Substitutions in a minibinder against a Neisseriaceae gp16 family protein

Target, a gp16 family protein from Neisseriaceae: MNKHNRNSMIAKIKIGQQQLCIEDSAYRALLVRLTGKSTCTQMNQDELECVIREMCRLGFKPTKPKRYAKPNHRKSNTVMMDKVAALLADNKLPWNYAHKLAKHMFGVDRVQWLNDWHLHKLIAALQIHADRIYEEHEPCHSKV

Starting binder, 66 residues: SEEIFDEAFDKTMEKHRPAFASLMQDMKEMEQGNSKLTEEELDRKNAKVLSSFAKDFIEAMREARQ

Structure prediction before any mutation:
């Protein structure tokens, strides 16, 4: 049972109103049309879900709940690959370093072939070089 | 220069192979849902292993450029 689910849903609807740029009067009309109620505080969970679903149909793109641990999912390799490139550049390391790590850690010959979970672990490993512990070199080395 | 890089990497990896093997086993167990570690504990182990590897690799590169 999610005791905080109701407040989380209300906050999500408010973000949806802002994201969709819905004027207050149109927002109120939407709420009344969907539920018969002009405020979210009067709604039960089913009614709040109805409002969220309609906002998603209108183009609202909700994010995951705040309490999720890591967004380690299958969204886009481009974002994580850009992060790898930046970390390699900061540490003056060639892409071959990352490829060799991927091969030895996960048995995958190329970084871009890693699944999201493994790629996240590789990024964390490269992040250590970007942190100050090993600051014996300048981050302005070759890139791919 | 690329041969020097590969040699330093491979030599350093052989030194750290037991630590990497242990880390790899923990990662496999977590993927299977059988892990004794939390993800936070695994991330700390990952950081420790890779920090030690990186330190030795940087030293190996410095020696090879000598």
């Amino acid at each position: 049972m999610n005791k905080h689910n109701r407040n989380s849903m209300i906050a999500k609807i408010k973000i949806g109103q802002q994201q969709l740029c819905i004027e207050d009067s149109a927002y109120r009309a939407l709420l009344v049309r969907l539920t018969g109620k002009s405020t979210c505080t009067q709604m039960n969970q089913d009614e709040l879900e109805c409002v969220i679903r309609e906002m998603c149909r209108l183009g609202f793109k909700p994010t995951k709940p705040k309490r999720y641990a890591k967004p380690n999912h299958r969204k886009s390799n481009t974002v994580m690959m850009d992060k790898v490139a930046a970390l390699l550049a900061d540490n003056k390391l060639p892409w071959n370093y990352a490829h060799k790590l991927a091969k030895h850690m996960f048995g995958v010959d190329r970084v871009q072939w890693l699944n999201d979970w493994h790629l996240h672990k590789l990024i964390a490993a490269l992040q250590i070089h970007a942190d100050r512990i090993y600051e014996e070199h300048e981050p302005c080395h070759s890139k791919v | 220069s690329e041969e020097i890089f590969d040699e330093a990497f491979d030599k350093t990896m052989e030194k750290h192979r037991p630590a990497f093997a242990s880390l790899m086993q923990d990662m496999k167990e977590m993927e299977q849902g059988n892990s004794k570690l939390t993800e936070e504990e695994l991330d700390r182990k990952n950081a420790k292993v890779l920090s030690s590897f990186a330190k030795d690799f940087i030293e190996a590169m410095r020696e090879a450029r000598q």

All structures and outcomes here are computed by a structural model, so they are plausible predictions that no measurement has confirmed.

1. The first candidate is M27L, in binder helix 1, where methionine lies against the target's F106, W117 and K121. Predicted affinity is essentially unchanged, so the starting design remains the running best. Leucine keeps F106 and K121 but loses W117, and the binder's D10 loses its salt bridge to target K100. Neither loss appears costly here.

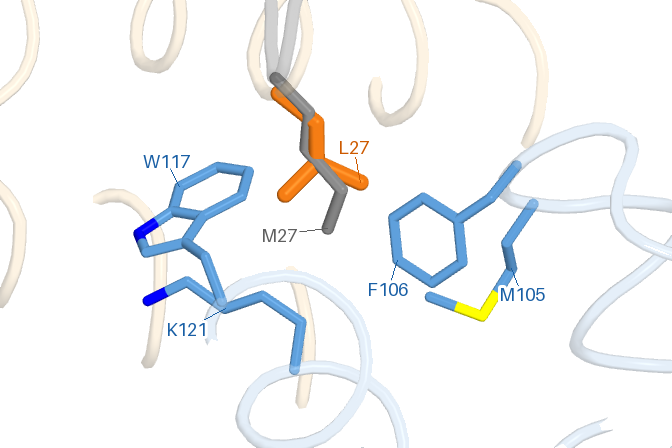
M27L beside target M105, F106, W117 and K121, with the old side chain gray, the new one orange and target residues blue. These views use one predicted model apiece and draw its polar contacts as dashes; the text goes by what most predictions agree on, which may be fewer bonds.

2. M30L changes a helix 1 methionine that rests on target W117. The candidate scores level with the running best and is set aside. Leucine reaches the same tryptophan, suggesting that either hydrophobic side chain can cover the ring.

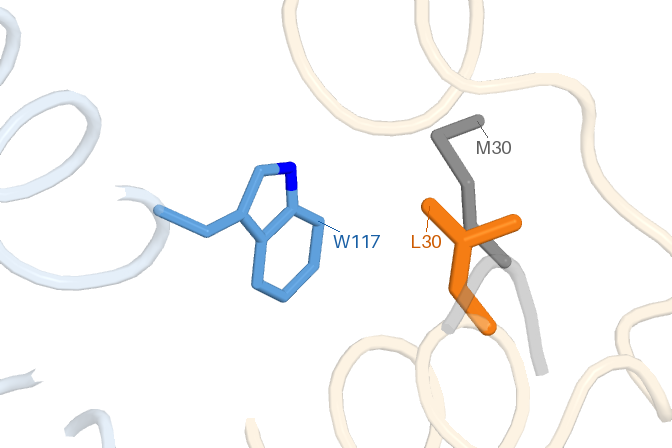
M30L with target W117.

3. In helix 2, S52E replaces a serine with no consistent target contact. Predicted binding stays about the same, and serine stays. Glutamate finds no lasting partner either, which probably explains why the added charge matters so little.

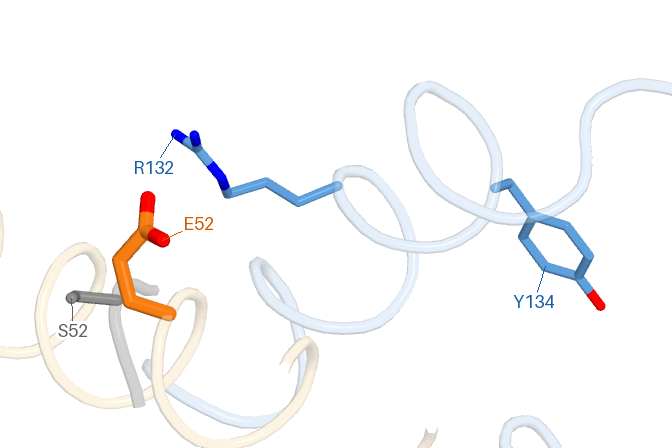
S52E with target R132 and Y134.

4. L50M alters a helix 2 leucine that touches target L101 and A125. Predicted affinity increases, and this becomes the running best. Methionine contacts A125 and M105, and in later models of this design also L101 and I128. Its flexible, unbranched chain may fit this hydrophobic patch more closely than leucine does.

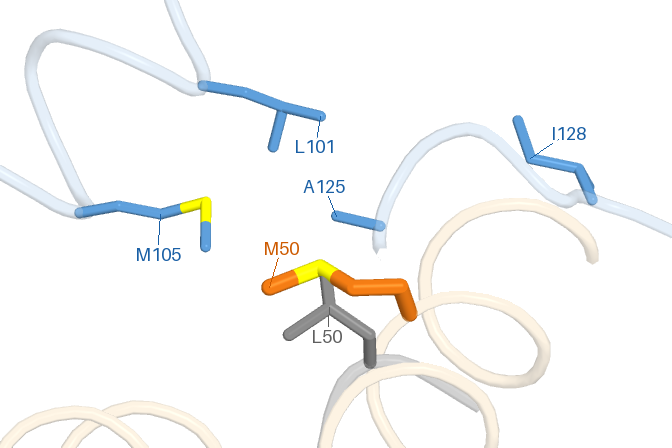
L50M with target L101, M105, A125 and I128.

5. Next is F5M, early in helix 1, where phenylalanine meets target P94, N96, Y97 and K100. The result is a predicted gain, carried forward alongside L50M. Methionine keeps all but K100. Elsewhere, binder M24 picks up target F106, binder A47 picks up I128, and binder D6 trades a K100 salt bridge for a hydrogen bond to N96, while some helix 1 contacts with target H104 and M105 lapse. A slimmer residue may let the binder settle differently, though no single contact explains the gain.

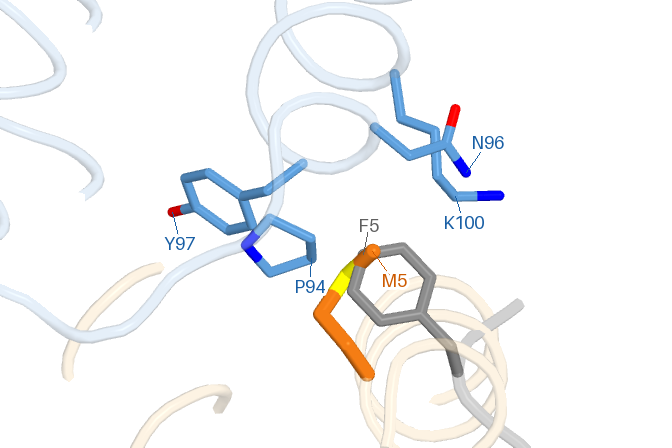
F5M with target P94, N96, Y97 and K100.

6. F9G removes a helix 1 ring that sits against target Y97, K100 and L101. Predicted binding is far weaker, and F9 is retained. The model can no longer place the binder reliably. Glycine presumably leaves a hole in the interface and may also destabilize the helix.

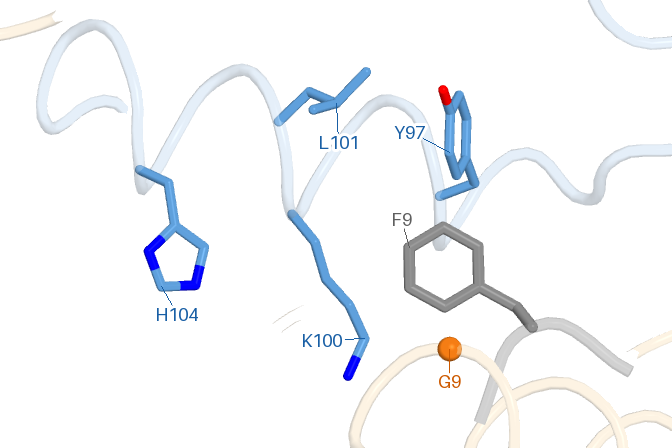
F9G with target Y97, K100, L101 and H104.

7. K55Q replaces a helix 2 lysine that lies along target R132, bringing positive charges close together. There is no appreciable change in predicted affinity, so lysine remains. Glutamine hydrogen bonds to R132, and the flat result suggests that the original repulsion is mild.

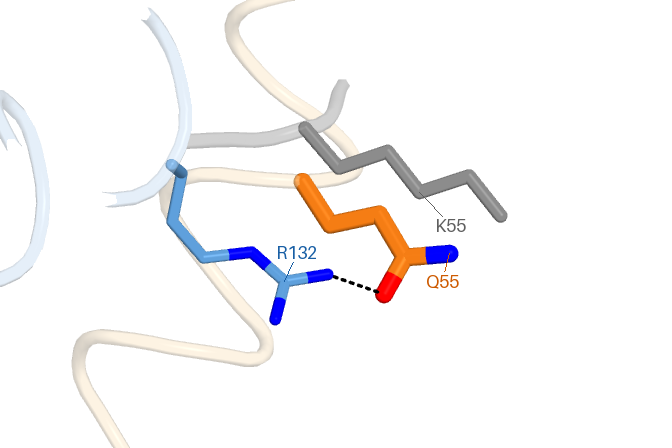
K55Q with target R132.

8. M27L returns, now in the binder carrying F5M and L50M, where M27 still touches target F106, W117 and K121. Again the candidate scores about even with the running best and is not kept. This time leucine holds F106 and W117 and gives up K121. Contact with F106, common to every version, may be what this position mainly supplies.

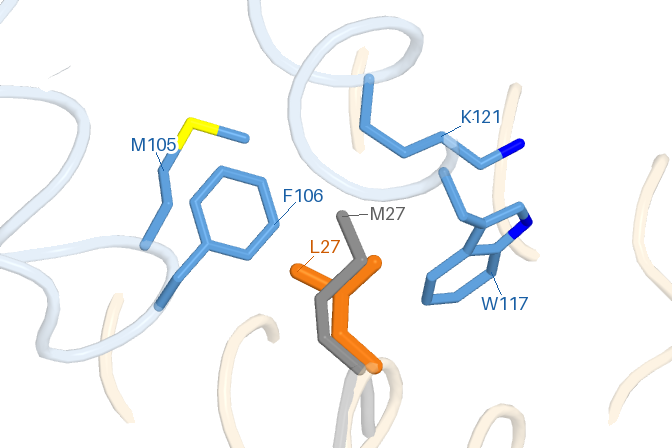
M27L with target M105, F106, W117 and K121.

9. With A47L, a helix 2 alanine facing target I128 becomes larger. Predicted affinity decreases sharply, so alanine stays. Leucine still touches I128, but binder M50 shifts off L101 and I128 toward M105. The helix likely sits too close to the target here to accept extra bulk without disturbing neighboring contacts.

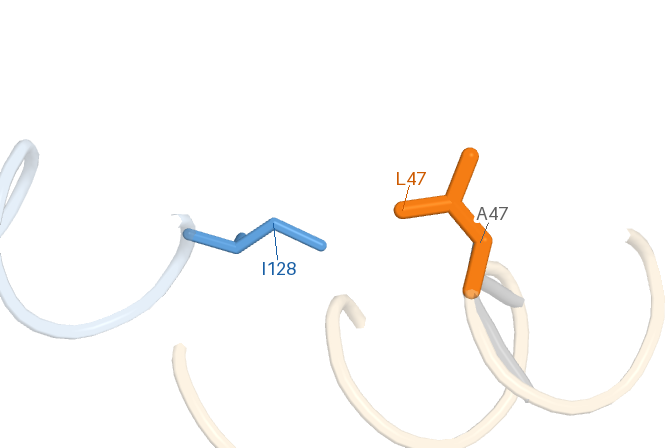
A47L with target I128, the old binder overlaid on the new pose.

10. L42A shortens a helix 2 leucine that leans on target W117. This scores below the running best and is dropped. Alanine makes no steady target contact, and the binder's A47 and K55 lose their packing with target I128 and R132. Leucine's reach to the tryptophan probably helps hold the helix in position.

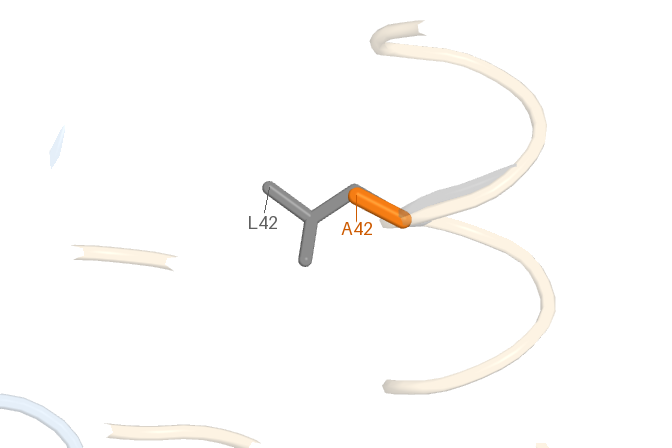
L42A, the old binder overlaid on the new pose, with no target residue near enough to draw.

11. Late in helix 2, I58M changes an isoleucine that contacts target R132 and I133. Predicted binding is much as before, and the running best stands. Methionine keeps only I133, so hydrophobic contact with that residue may be sufficient.

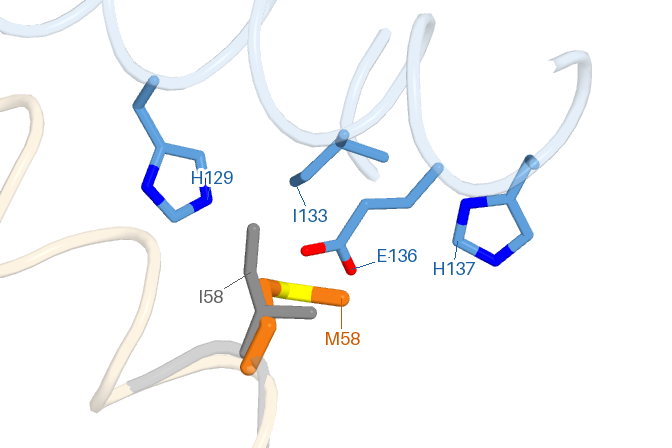
I58M with target H129, I133, E136 and H137, the old binder overlaid on the new pose.

12. D6E lengthens a helix 1 aspartate that hydrogen bonds to target N96. It brings neither a predicted gain nor a loss and is not adopted. Glutamate makes the same bond, so either acid seems to serve. Farther away, binder S51 gains a hydrogen bond to target R132, with no evident net benefit.

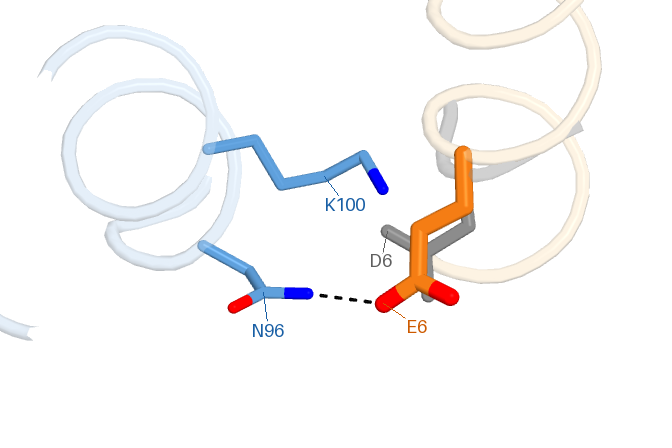
D6E with target N96 and K100.

13. E2W puts tryptophan at the start of helix 1, where glutamate touches target P94 and N96. Predicted binding is weaker, and E2 remains. Tryptophan keeps P94 but loses N96. Binder D6 gains a salt bridge to target K100, while binder K55 loses its packing against R132. The large ring may sit awkwardly at this edge, but the contacts offer no clear cause.

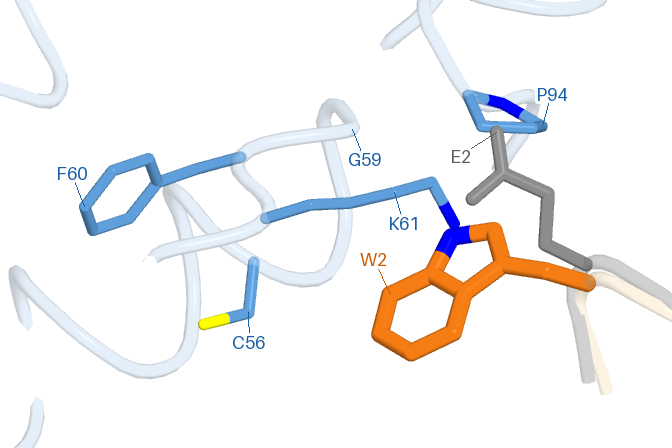
E2W with target C56, G59, F60, K61 and P94, the old binder overlaid on the new pose.

14. M24K introduces a charge where a helix 1 methionine meets target H104, M105 and F106. Predicted affinity holds steady, and methionine is retained. Lysine loses H104 but still contacts M105 and F106, probably because its hydrocarbon stem can stand in for methionine while its charged tip stays in water.

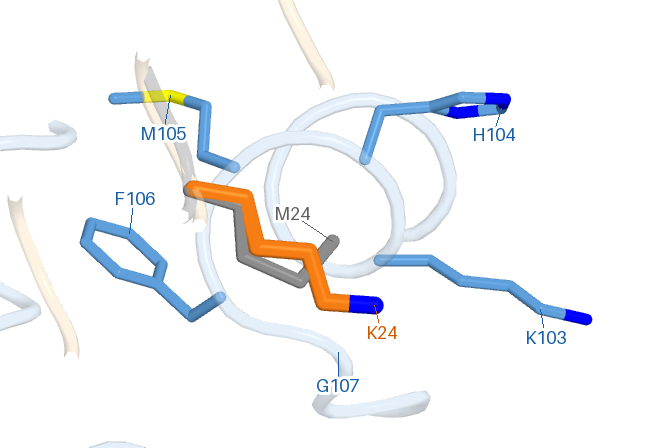
M24K with target K103, H104, M105, F106 and G107.

15. K55E reverses the charge of the binder lysine lying beside target R132. The candidate scores on a par with the running best and is left behind. Glutamate keeps the packing and forms a salt bridge with R132. Since positive, neutral and negative residues fare alike, this position may be exposed enough for water to blunt the effect of charge.

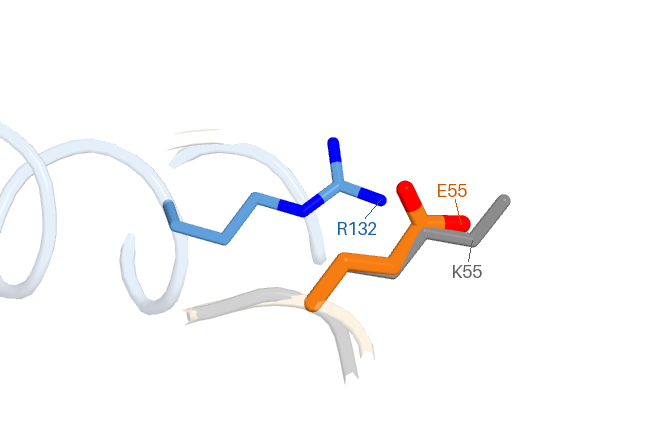
K55E with target R132.

16. D43R is also a charge reversal, at a helix 2 aspartate that forms a salt bridge with target K121. The predicted loss is large, so D43 stays. Arginine finds no stable partner. Binder E39 loses its hydrogen bond to target W117, and binder M24 and M50 lose F106 and I128, although helix 1 gains contacts with H104 and M105. Replacing attraction to K121 with a bulky like charge probably unsettles the surrounding interface.

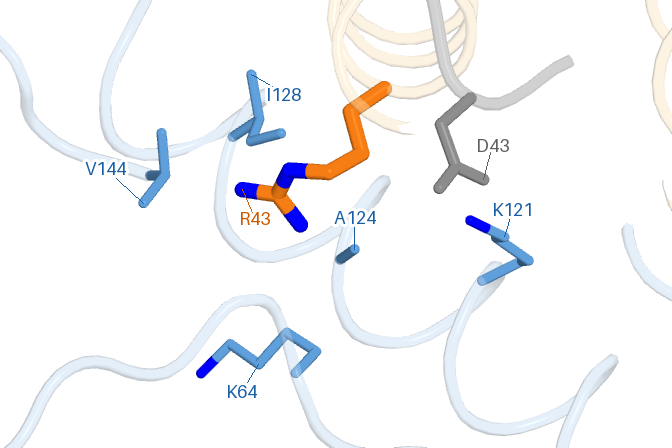
D43R with target K64, K121, A124, I128 and V144.

17. F57A trims a helix 2 phenylalanine that contacts target L93, Y97 and H129. The candidate scores far below the running best and is discarded. Alanine only grazes H129. Binder M5 also loses target N96 and Y97, and binder F9 loses L101. The ring therefore seems both to fill this site and to support the packing of helix 1.

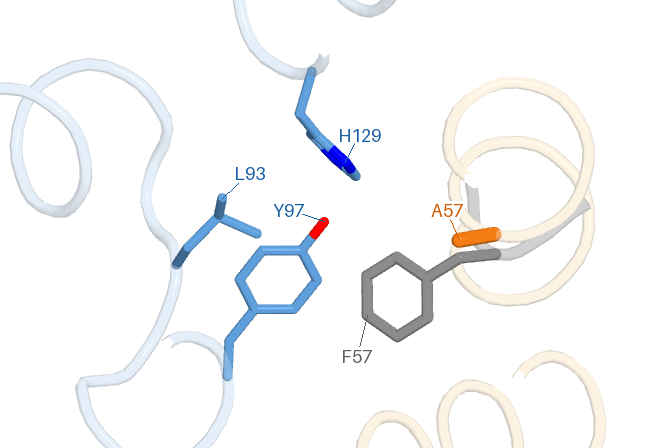
F57A with target L93, Y97 and H129.

18. S51D replaces a helix 2 serine that only brushes target I128 and R132. Predicted binding is stronger, making this the running best. Aspartate lies against I128 and forms a salt bridge with R132, and binder K55 no longer holds its charge near that arginine. Removing K55's positive charge did not help earlier, so the well-placed acid and its added packing are the likelier explanation.

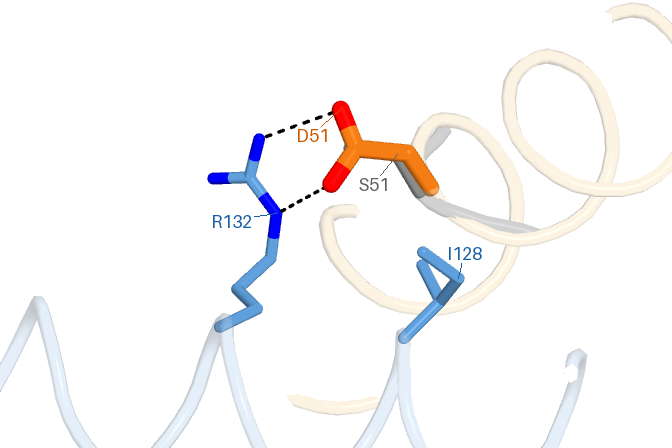
S51D with target I128 and R132.

19. M50W enlarges the helix 2 methionine, which now contacts target L101, A125, I128 and H129. Predicted affinity decreases steeply, and methionine is kept. Tryptophan touches L101, M105 and A125 but loses I128 and H129. Binder F20 comes away from target L101 and H104, and binder A47 from I128. The site seems to welcome methionine's flexibility while lacking room for a broad, rigid ring.

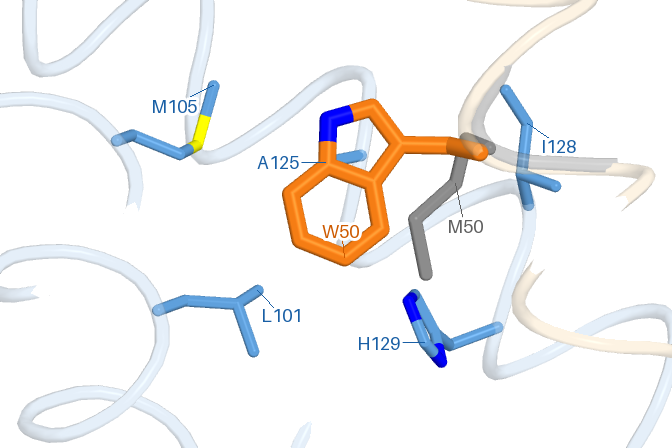
M50W with target L101, M105, A125, I128 and H129, the old binder overlaid on the new pose.

The best design overall is candidate 18, which combines F5M, L50M and S51D and has far stronger predicted binding than the start.

Final binder: SEEIMDEAFDKTMEKHRPAFASLMQDMKEMEQGNSKLTEEELDRKNAKVMDSFAKDFIEAMREARQ

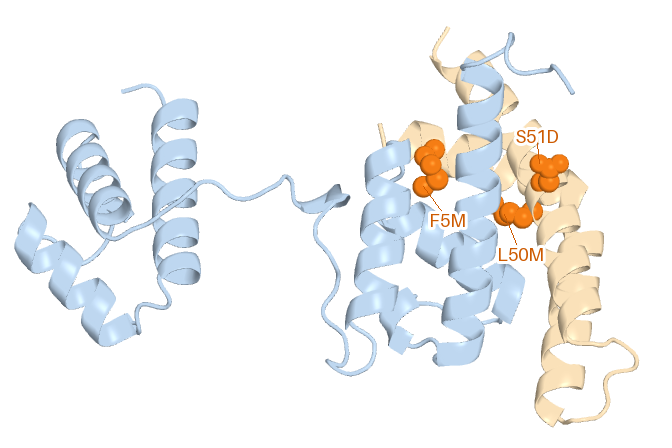
The final complex, with the target pale blue, the binder pale orange and the side chains that differ from the start as orange spheres.

For this target, the predictions favor a hydrophobic contact surface with carefully matched side chain sizes. Binder F9 and F57 supply aromatic rings around target Y97, and binder L42 reaches target W117. Methionine is preferred at binder position 5, beside target P94 and Y97, and at position 50, among target L101, A125 and I128. Binder position 47 is best left small.

The predictions also favor acids at particular places: binder D43 opposite target K121, and binder D51 opposite target R132. A salt bridge to that same arginine from position 55 brings no predicted gain, so placement appears to matter as much as charge. Binder positions 6, 24, 27, 30, 52, 55 and 58 tolerate the substitutions tried. The changes the model disfavors are stripping back the side chains at 9, 42 or 57, placing bulky ones at 2, 47 or 50, and putting arginine at 43.